Scientist: The target is a GAF domain-containing protein from Nitrospirota: MRRDTAELNVIYEISKLLGSSLDIHRTLKMTMKFLCVFLDLKRATVALMEDSELVVRAAHGLSRGEIELGRYKKGEGVMGQVAKSGYPIVIPNIKDEPFFLNKTGARPDIGNEDVAFLCVPVKFGREILGVLSVDRPLESKGISLDDDLRLLKIVSALIAQAVRLHGQVQQEK

The starting design is an 81-residue minibinder: MDDILGILLRDKDGKGVLFPVRRGMDEAEMEALLREIIEFHRANGRDPDRLIRRLFDTLFASRFNTDEESFFELYNRVKRE

Co-folded model of the target and the binder:
């Protein structure tokens, strides 16, 4: 499947979820799954800002126990730095970064693989609602982290809309 | 101007340093960035060659719209300084 076709499929599937589901948790979980399947990613995680702390609320490629360990203060680790700055951050290869903060414990083989870590803010207007992160295996040729960042920016905007809309629907009911 | 990306590299003590990268940087801006990355690695007793190759292959070729020959001519020139 061509890269631009895979991106369109991810966007299409996420848009369908927004139109057919009221369950934000399932929507976010399916979004993480679609990202990993269509882009051949190892893991994808979304963490939402709750009481000044990022809390992992959905992921693919992590167990329930691993997800529950994912809590980050602003400025803490890559996730917290993205939430603080509002700009994406890339770790070009996790195994080359000896103090990568792996709070979930999901990466037991961190030194054995060439994997980039990408993290983008989930923004609605000026408000940072959370962060979206992925683990990109680098073993294939033709990997473009710039293309990955572009898709993640689009998906993070869709997530932001879904999170905000879900909160508005909850309040009105 | 609004397409800023932070590349996070950690020193030998685990402290992170962000290298901001903007889409459409000109050659002088690319040179300054490469000098900073080279100096960072040298200060930490590391060789930047593997990182720079990875970054070119996966990110800089696209983000800077540059070819391999031109980019590595610049990199090697800066590294010799």
């Amino acid at each position: 499947m061509r890269r631009d076709t895979a991106e369109l499929n991810v966007i299409y599937e996420i848009s369908k979820l927004l139109g057919s589901s009221l369950d934000i948790h399932r929507t976010l979980k399916m979004t993480m799954k679609f990202l990993c399947v269509f882009l051949d990613l190892k893991r994808a995680t979304v963490a939402l800002m709750e009481d000044s702390e990022l809390v992992v609320r959905a992921a693919h490629g992590l167990s329930r126990g691993e997800i529950e360990l994912g809590r980050y203060k602003k400025g803490e680790g890559v996730m917290g730095q993205v939430a603080k700055s509002g700009y994406p951050i890339v770790i070009p290869n996790i195994k080359d970064e000896p103090f990568f903060l792996n709070k979930t414990g999901a990466r037991p083989d961190i030194g054995n693989e060439d994997v980039a870590f990408l993290c983008v803010p989930v923004k609605f207007g000026r408000e940072i609602l959370g962060v979206l992160s992925v683990d990109r295996p680098l073993e294939s040729k033709g990997i473009s982290l710039d293309d990955d960042l572009r898709l993640l920016k689009i998906v993070s905007a869709l997530i932001a809309q879904a999170v905000r809309l879900h909160g508005q629907v909850q309040q009105e009911k | 101007m609004d397409d800023i990306l932070g590349i996070l590299l950690r020193d030998k003590d685990g402290k992170g340093v962000l290298f901001p990268v903007r889409r459409g940087m000109d050659e002088a801006e690319m040179e300054a960035l490469l000098r900073e990355i080279i100096e960072f690695h040298r200060a930490n007793g590391r060789d930047p060659d593997r990182l720079i190759r990875r970054l070119f292959d996966t990110l800089f070729a696209s983000r800077f719209n540059t070819d391999e020959e031109s980019f590595f001519e610049l990199y090697n020139r800066v590294k010799r300084e």

How does it sit?

Colleague: The structures and all effects on binding are computed, not measured. The binder's first strand pairs with the target's backbone at P88 and V90, while binder I7, L9, L51 and L55 surround target P92. Its second helix runs past target D114, L145 and D146. Every residue we mention numbered 78 or above belongs to the target, and the rest to the binder.

Scientist: What do R54Q and T58H do in that helix? R54 salt-bridges D114, and T58 rests against I143 and L145.

Colleague: Predicted affinity is higher, so this mutant becomes the running best. Q54 gives up the bridge, but R50 picks up D114. H58 meets L138, K141 and L145 and hydrogen-bonds to the I143 backbone. That bond may help, though neither replacement is isolated.

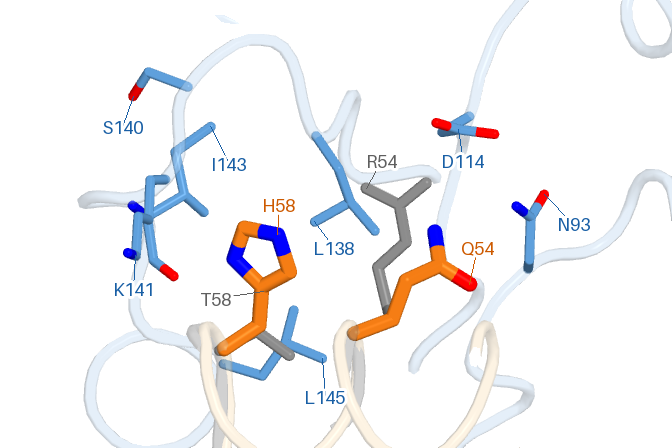
T58H and R54Q near D114, L138 and I143, with old side chains gray, new ones orange and target residues blue. Each close-up shows one of several predicted models, with close polar atoms joined by dashes; the text goes by what most predictions agree on, which may be fewer bonds.

Scientist: And L8M with D57E? On the first strand, L8 touches I91, while helical D57 touches K141.

Colleague: Predicted affinity is about the same, so neither is kept. M8 shifts to V78 and I89 with its backbone pairing intact, suggesting some tolerance there. E57 only grazes I143.

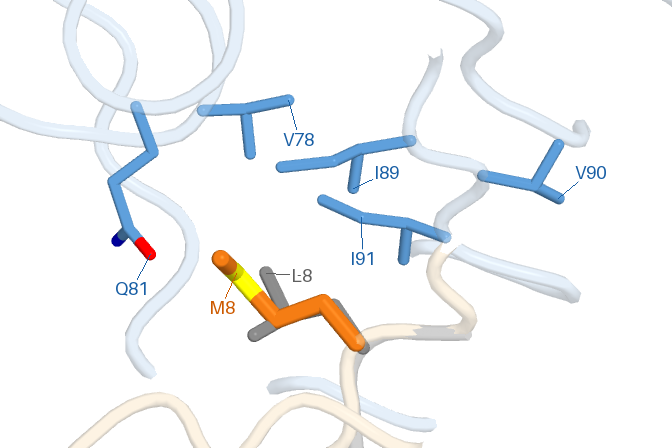
L8M beside target V78, I89 and I91.

Scientist: What about R10I and H58F? R10 contacts E97, and H58 bonds to I143.

Colleague: The predicted effect is strongly negative. I10 keeps its backbone bond to E97 and reaches F99 and F100. F58 still packs, but its ring cannot hydrogen-bond to I143, which may be part of the cost.

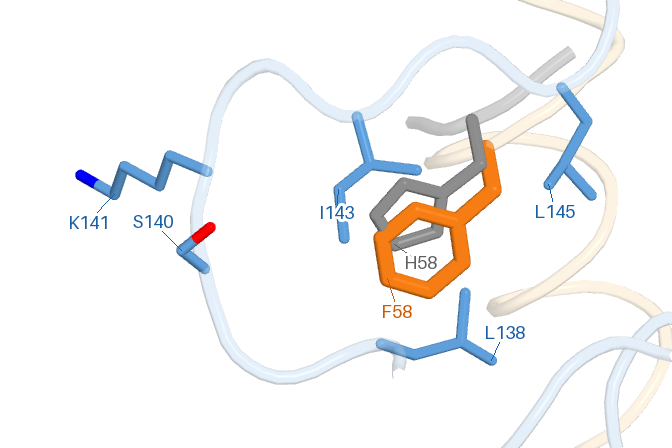
H58F among target L138, I143 and L145.

Scientist: Take L8I, G14S, R50L and L51F. L8 touches I91, G14 skims F99, R50 bridges D96 and D114, and L51 meets P92.

Colleague: Predicted affinity is far lower. I8 moves to I89, while S14 and F51 keep their neighbours. L50 loses both salt bridges and L9 leaves P92, either of which could contribute.

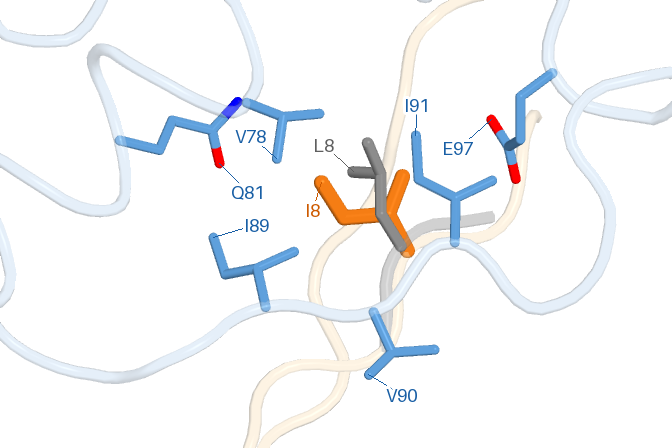
L8I beside target I89, V90 and I91.

Scientist: How about Q54K, L59M, S62T and E68Y? L59 lies against L145 and D146, while Q54 brushes D114, S62 brushes D146, and third-helix E68 brushes K141.

Colleague: They have a large negative predicted effect. K54 bridges D114, M59 trades D146 for V90, T62 stays marginal and Y68 finds no lasting partner. These contacts don't readily explain the drop.

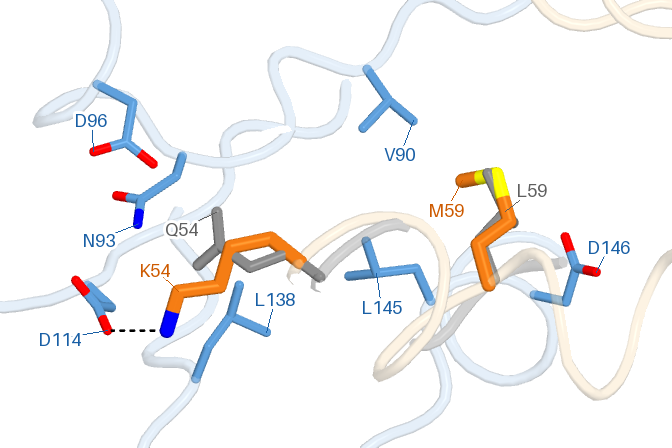
Q54K and L59M near target V90, D114 and L145.

Scientist: What of L5K, Q54S, H58T and E68D? L5 nestles among P88, I89, V90 and L149, H58 bonds to I143, and the other two hardly reach the target.

Colleague: Predicted affinity is much lower, and the binder cannot be placed reliably. A charge in a hydrophobic patch and the loss of histidine's bond are plausible causes.

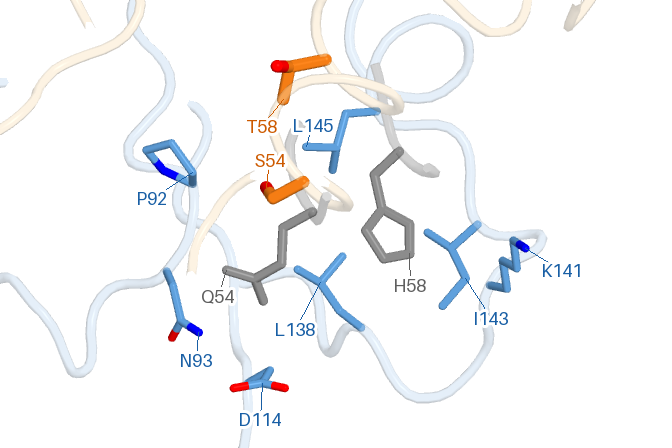
H58T and Q54S laid onto the earlier pose, near target N93, L138 and I143.

Scientist: And L9V with G14A, where L9 touches P92 and second-strand G14 skims F99?

Colleague: The predicted effect is negative. A14 sits much as glycine does, but V9 loses P92, perhaps because valine is too short.

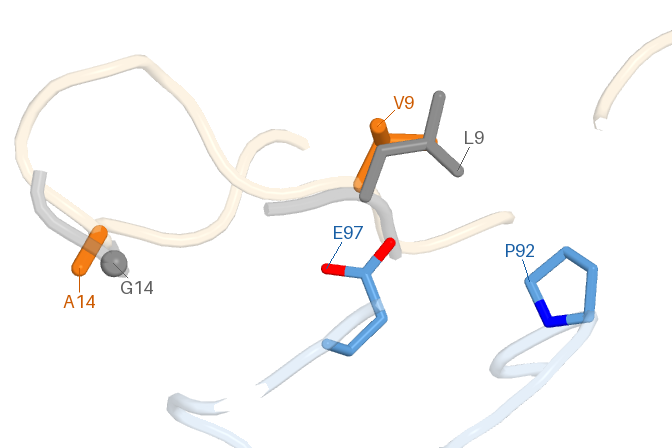
L9V and G14A with target P92 and E97.

Scientist: Consider L9I, R50I, Q54N and L59F. L9 meets P92, R50 bridges D96 and D114, Q54 grazes N93, and L59 meets L145 and D146.

Colleague: This mutant has far lower predicted affinity. N54 bonds to the P92 backbone and F59 adds L149, but I9 leaves P92 and I50 cannot form salt bridges. The losses probably outweigh the gains.

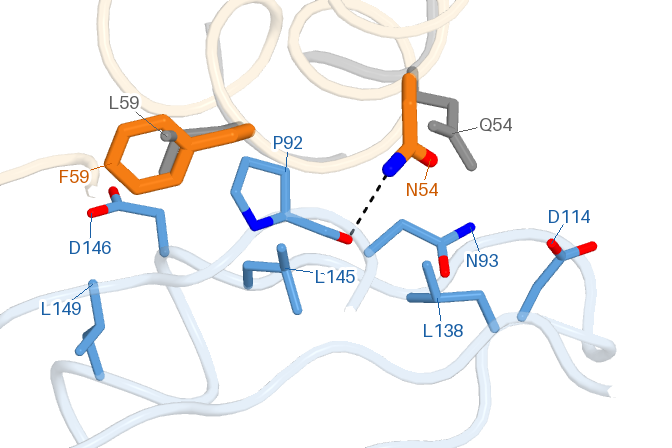
L59F and Q54N near target P92, L145 and L149.

Scientist: What happens with R23Y and H58W? From a binder loop, R23 bridges D146, while H58 engages K141 and I143.

Colleague: The predicted effect is strongly negative. Y23 loses D146. W58 reaches P92 and A116 but gives up K141 and the I143 bond, so added bulk seems a poor substitute for these polar links.

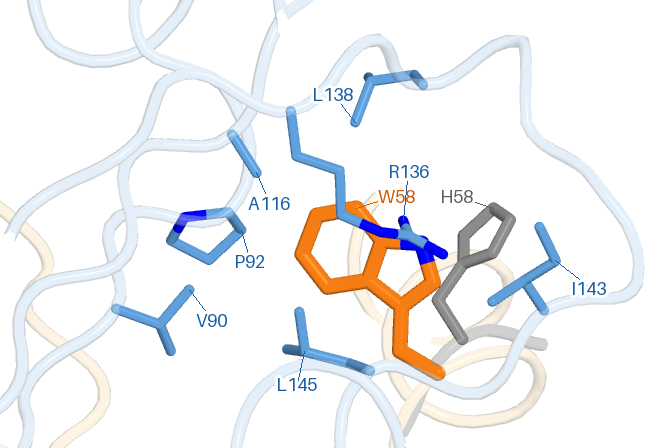
H58W among target P92, A116, L138 and L145.

Scientist: And R50Q with S62V? R50 pairs with D96 and D114, and S62 lightly touches S144 and D146.

Colleague: Predicted affinity is lower. V62 settles against D146, but Q50 makes no stable contact, suggesting that this acidic patch prefers a positive charge.

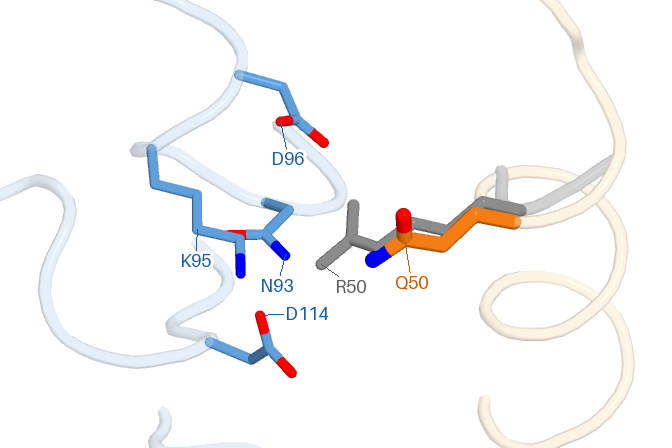
R50Q near target K95, D96 and D114.

Scientist: What about I7A and R10K? I7 rests on P92, and R10 on E97.

Colleague: Predicted affinity is much lower, with no dependable bound arrangement. Alanine may strip packing from P92, though lysine's share cannot be separated.

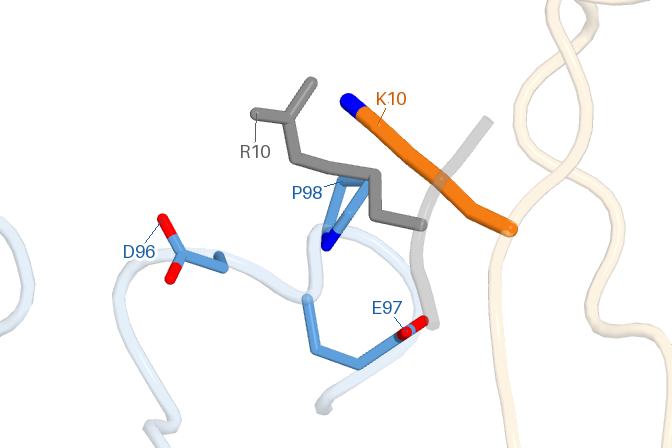
R10K near target D96, E97 and P98.

Scientist: Suppose L8F accompanies D57E, changing the residues against I91 and K141?

Colleague: The predicted effect is roughly neutral, and the running best stands. F8 covers V78, I89 and I91, while E57 only skims K141 and I143. Position 8 appears to have room for a ring.

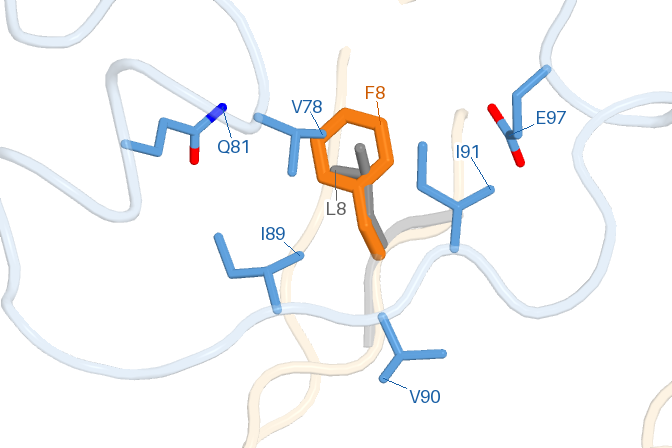
L8F beside target V78, I89 and I91.

Scientist: How do G6Y and L9E fare? G6 pairs with the P88 and V90 backbone, and L9 touches P92.

Colleague: Together they give lower predicted affinity. Y6 keeps the pairing and gains Y87, though L5 loses I89 and V90. E9 leaves P92 and sits near E97, where like charges probably repel.

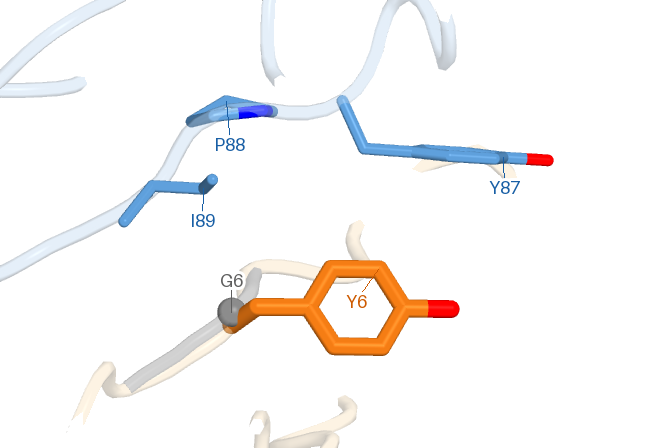
G6Y beside target Y87, P88 and I89.

Scientist: What about L5F, G6F, R63F and E69A? L5 occupies the patch around V90 and L149, G6 makes only backbone bonds, R63 bridges D146, and E69 has no regular partner.

Colleague: The predicted effect is positive, and all four replacements enter the running best. F5 contacts P88, V90 and L149, and F6 adds Y87 without losing its pairing. F63 lies against D146 without a bridge, A69 stays free, and S62 gains a bond to S144. Aromatic packing along the strand may be responsible, but no replacement is isolated.

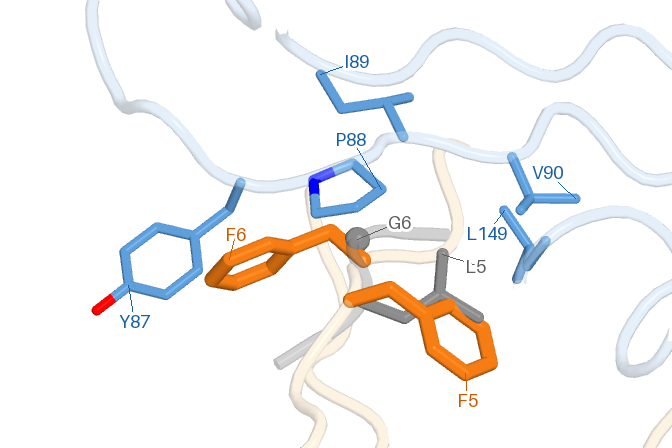
L5F and G6F near target Y87, V90 and L149.

Scientist: From there, what do I4N, Q54L, L59M and E68R do? I4 touches Y87, Q54 grazes N93, L59 meets L145 and D146, and E68 now bridges K141.

Colleague: Predicted affinity is lower. N4 retains Y87, L54 packs against P92, N93 and L138, and M59 exchanges D146 for V90. R68 loses the bridge and S62 its bond to S144, which may loosen the hold on that target loop.

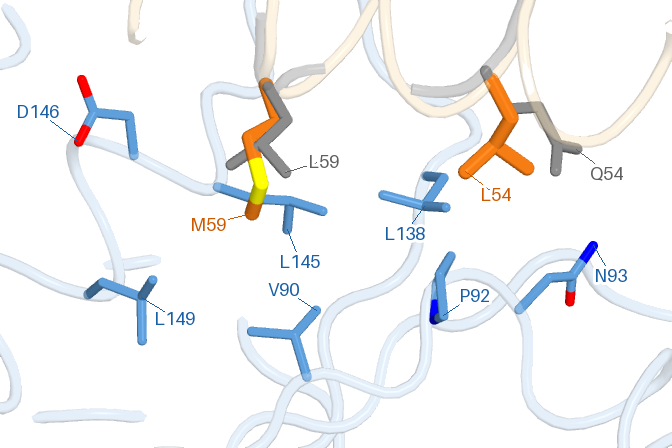
Q54L and L59M near target V90, P92 and L138.

Scientist: And L8R with R23K? L8 lies on I89 and I91, while R23 both packs against and bridges D146.

Colleague: The predicted effect is negative. R8 reaches V78 and bonds to Q81 but leaves both isoleucines. K23 keeps only the bridge. Lost packing at either site could matter.

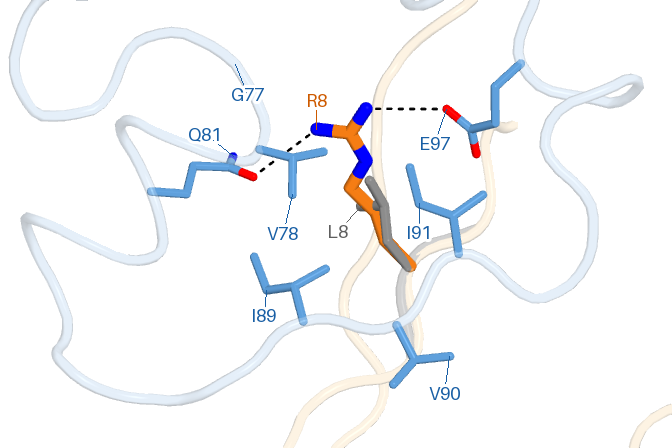
L8R near target V78, Q81 and I91.

Scientist: What of F6I, G14W, R23F and F63N? F6 touches Y87, G14 skims F99, and R23 and F63 contact D146.

Colleague: Predicted affinity is far lower, and the binder's placement is uncertain. Disturbing the contacts at Y87 and D146, or crowding position 14, might explain it.

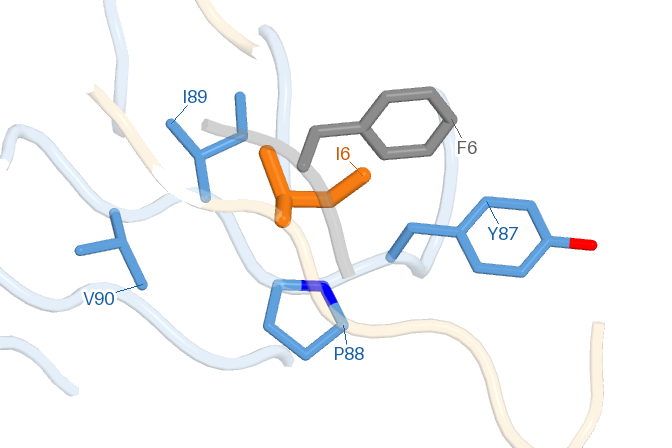
F6I laid onto the earlier pose, beside target Y87, P88 and V90.

Scientist: How about R10M, L51W, Q54E and F63E? R10 meets E97 and F99, L51 touches P92, Q54 grazes N93 and D96, and F63 touches D146.

Colleague: The predicted effect is large and negative. M10 adds F100, W51 leaves P92 for D96, and E63 disengages. E54 bonds to N93 but lies near D96 and D114, so charge repulsion probably contributes.

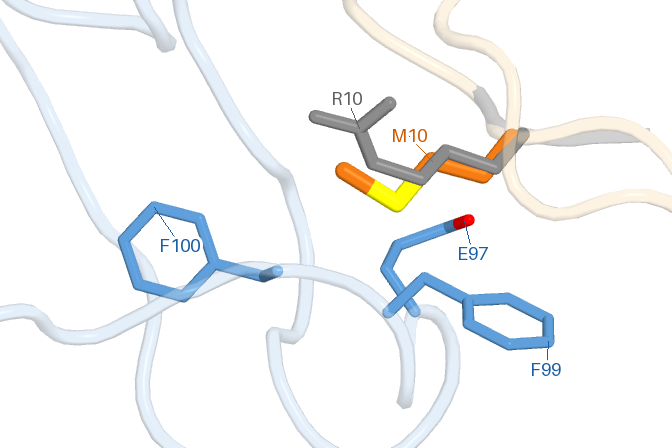
R10M beside target E97, F99 and F100.

Scientist: Which design comes out best overall?

Colleague: The one carrying L5F, G6F, R54Q, T58H, R63F and E69A. Its modelled interface is confident, and its predicted affinity is far higher than the starting design's: MDDIFFILLRDKDGKGVLFPVRRGMDEAEMEALLREIIEFHRANGRDPDRLIRQLFDHLFASFFNTDEASFFELYNRVKRE

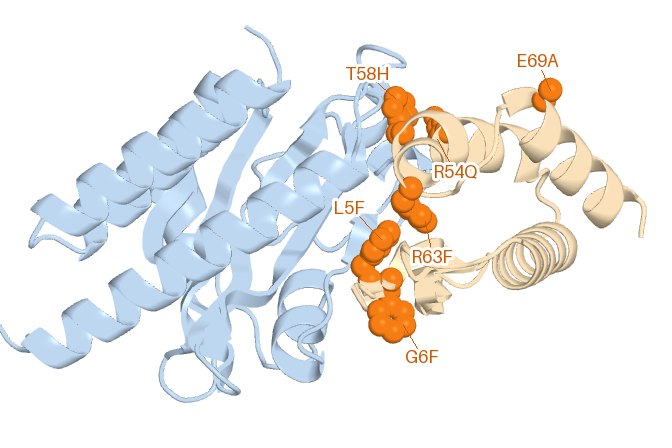
The final complex, with the target pale blue, the binder pale orange and side chains differing from the start as orange spheres.

Scientist: So what does this target want from a binder?

Colleague: The predictions favor a strand paired with target P88 and V90, carrying phenylalanines at 5 and 6 and a hydrophobic residue at 8, where leucine, methionine and phenylalanine appear comparable. They favor I7, L9, L51 and L55 around target P92, histidine at 58 bonding to the I143 backbone, and arginines at 23 and 50 facing D146 and D114.

Because the replacements come in groups, each preference is an inference. The predictions argue against charging the strand's hydrophobic positions, shrinking the side chains around P92, placing acids near the target's acids, and trading the polar links at 23, 50 and 58 for hydrophobic bulk.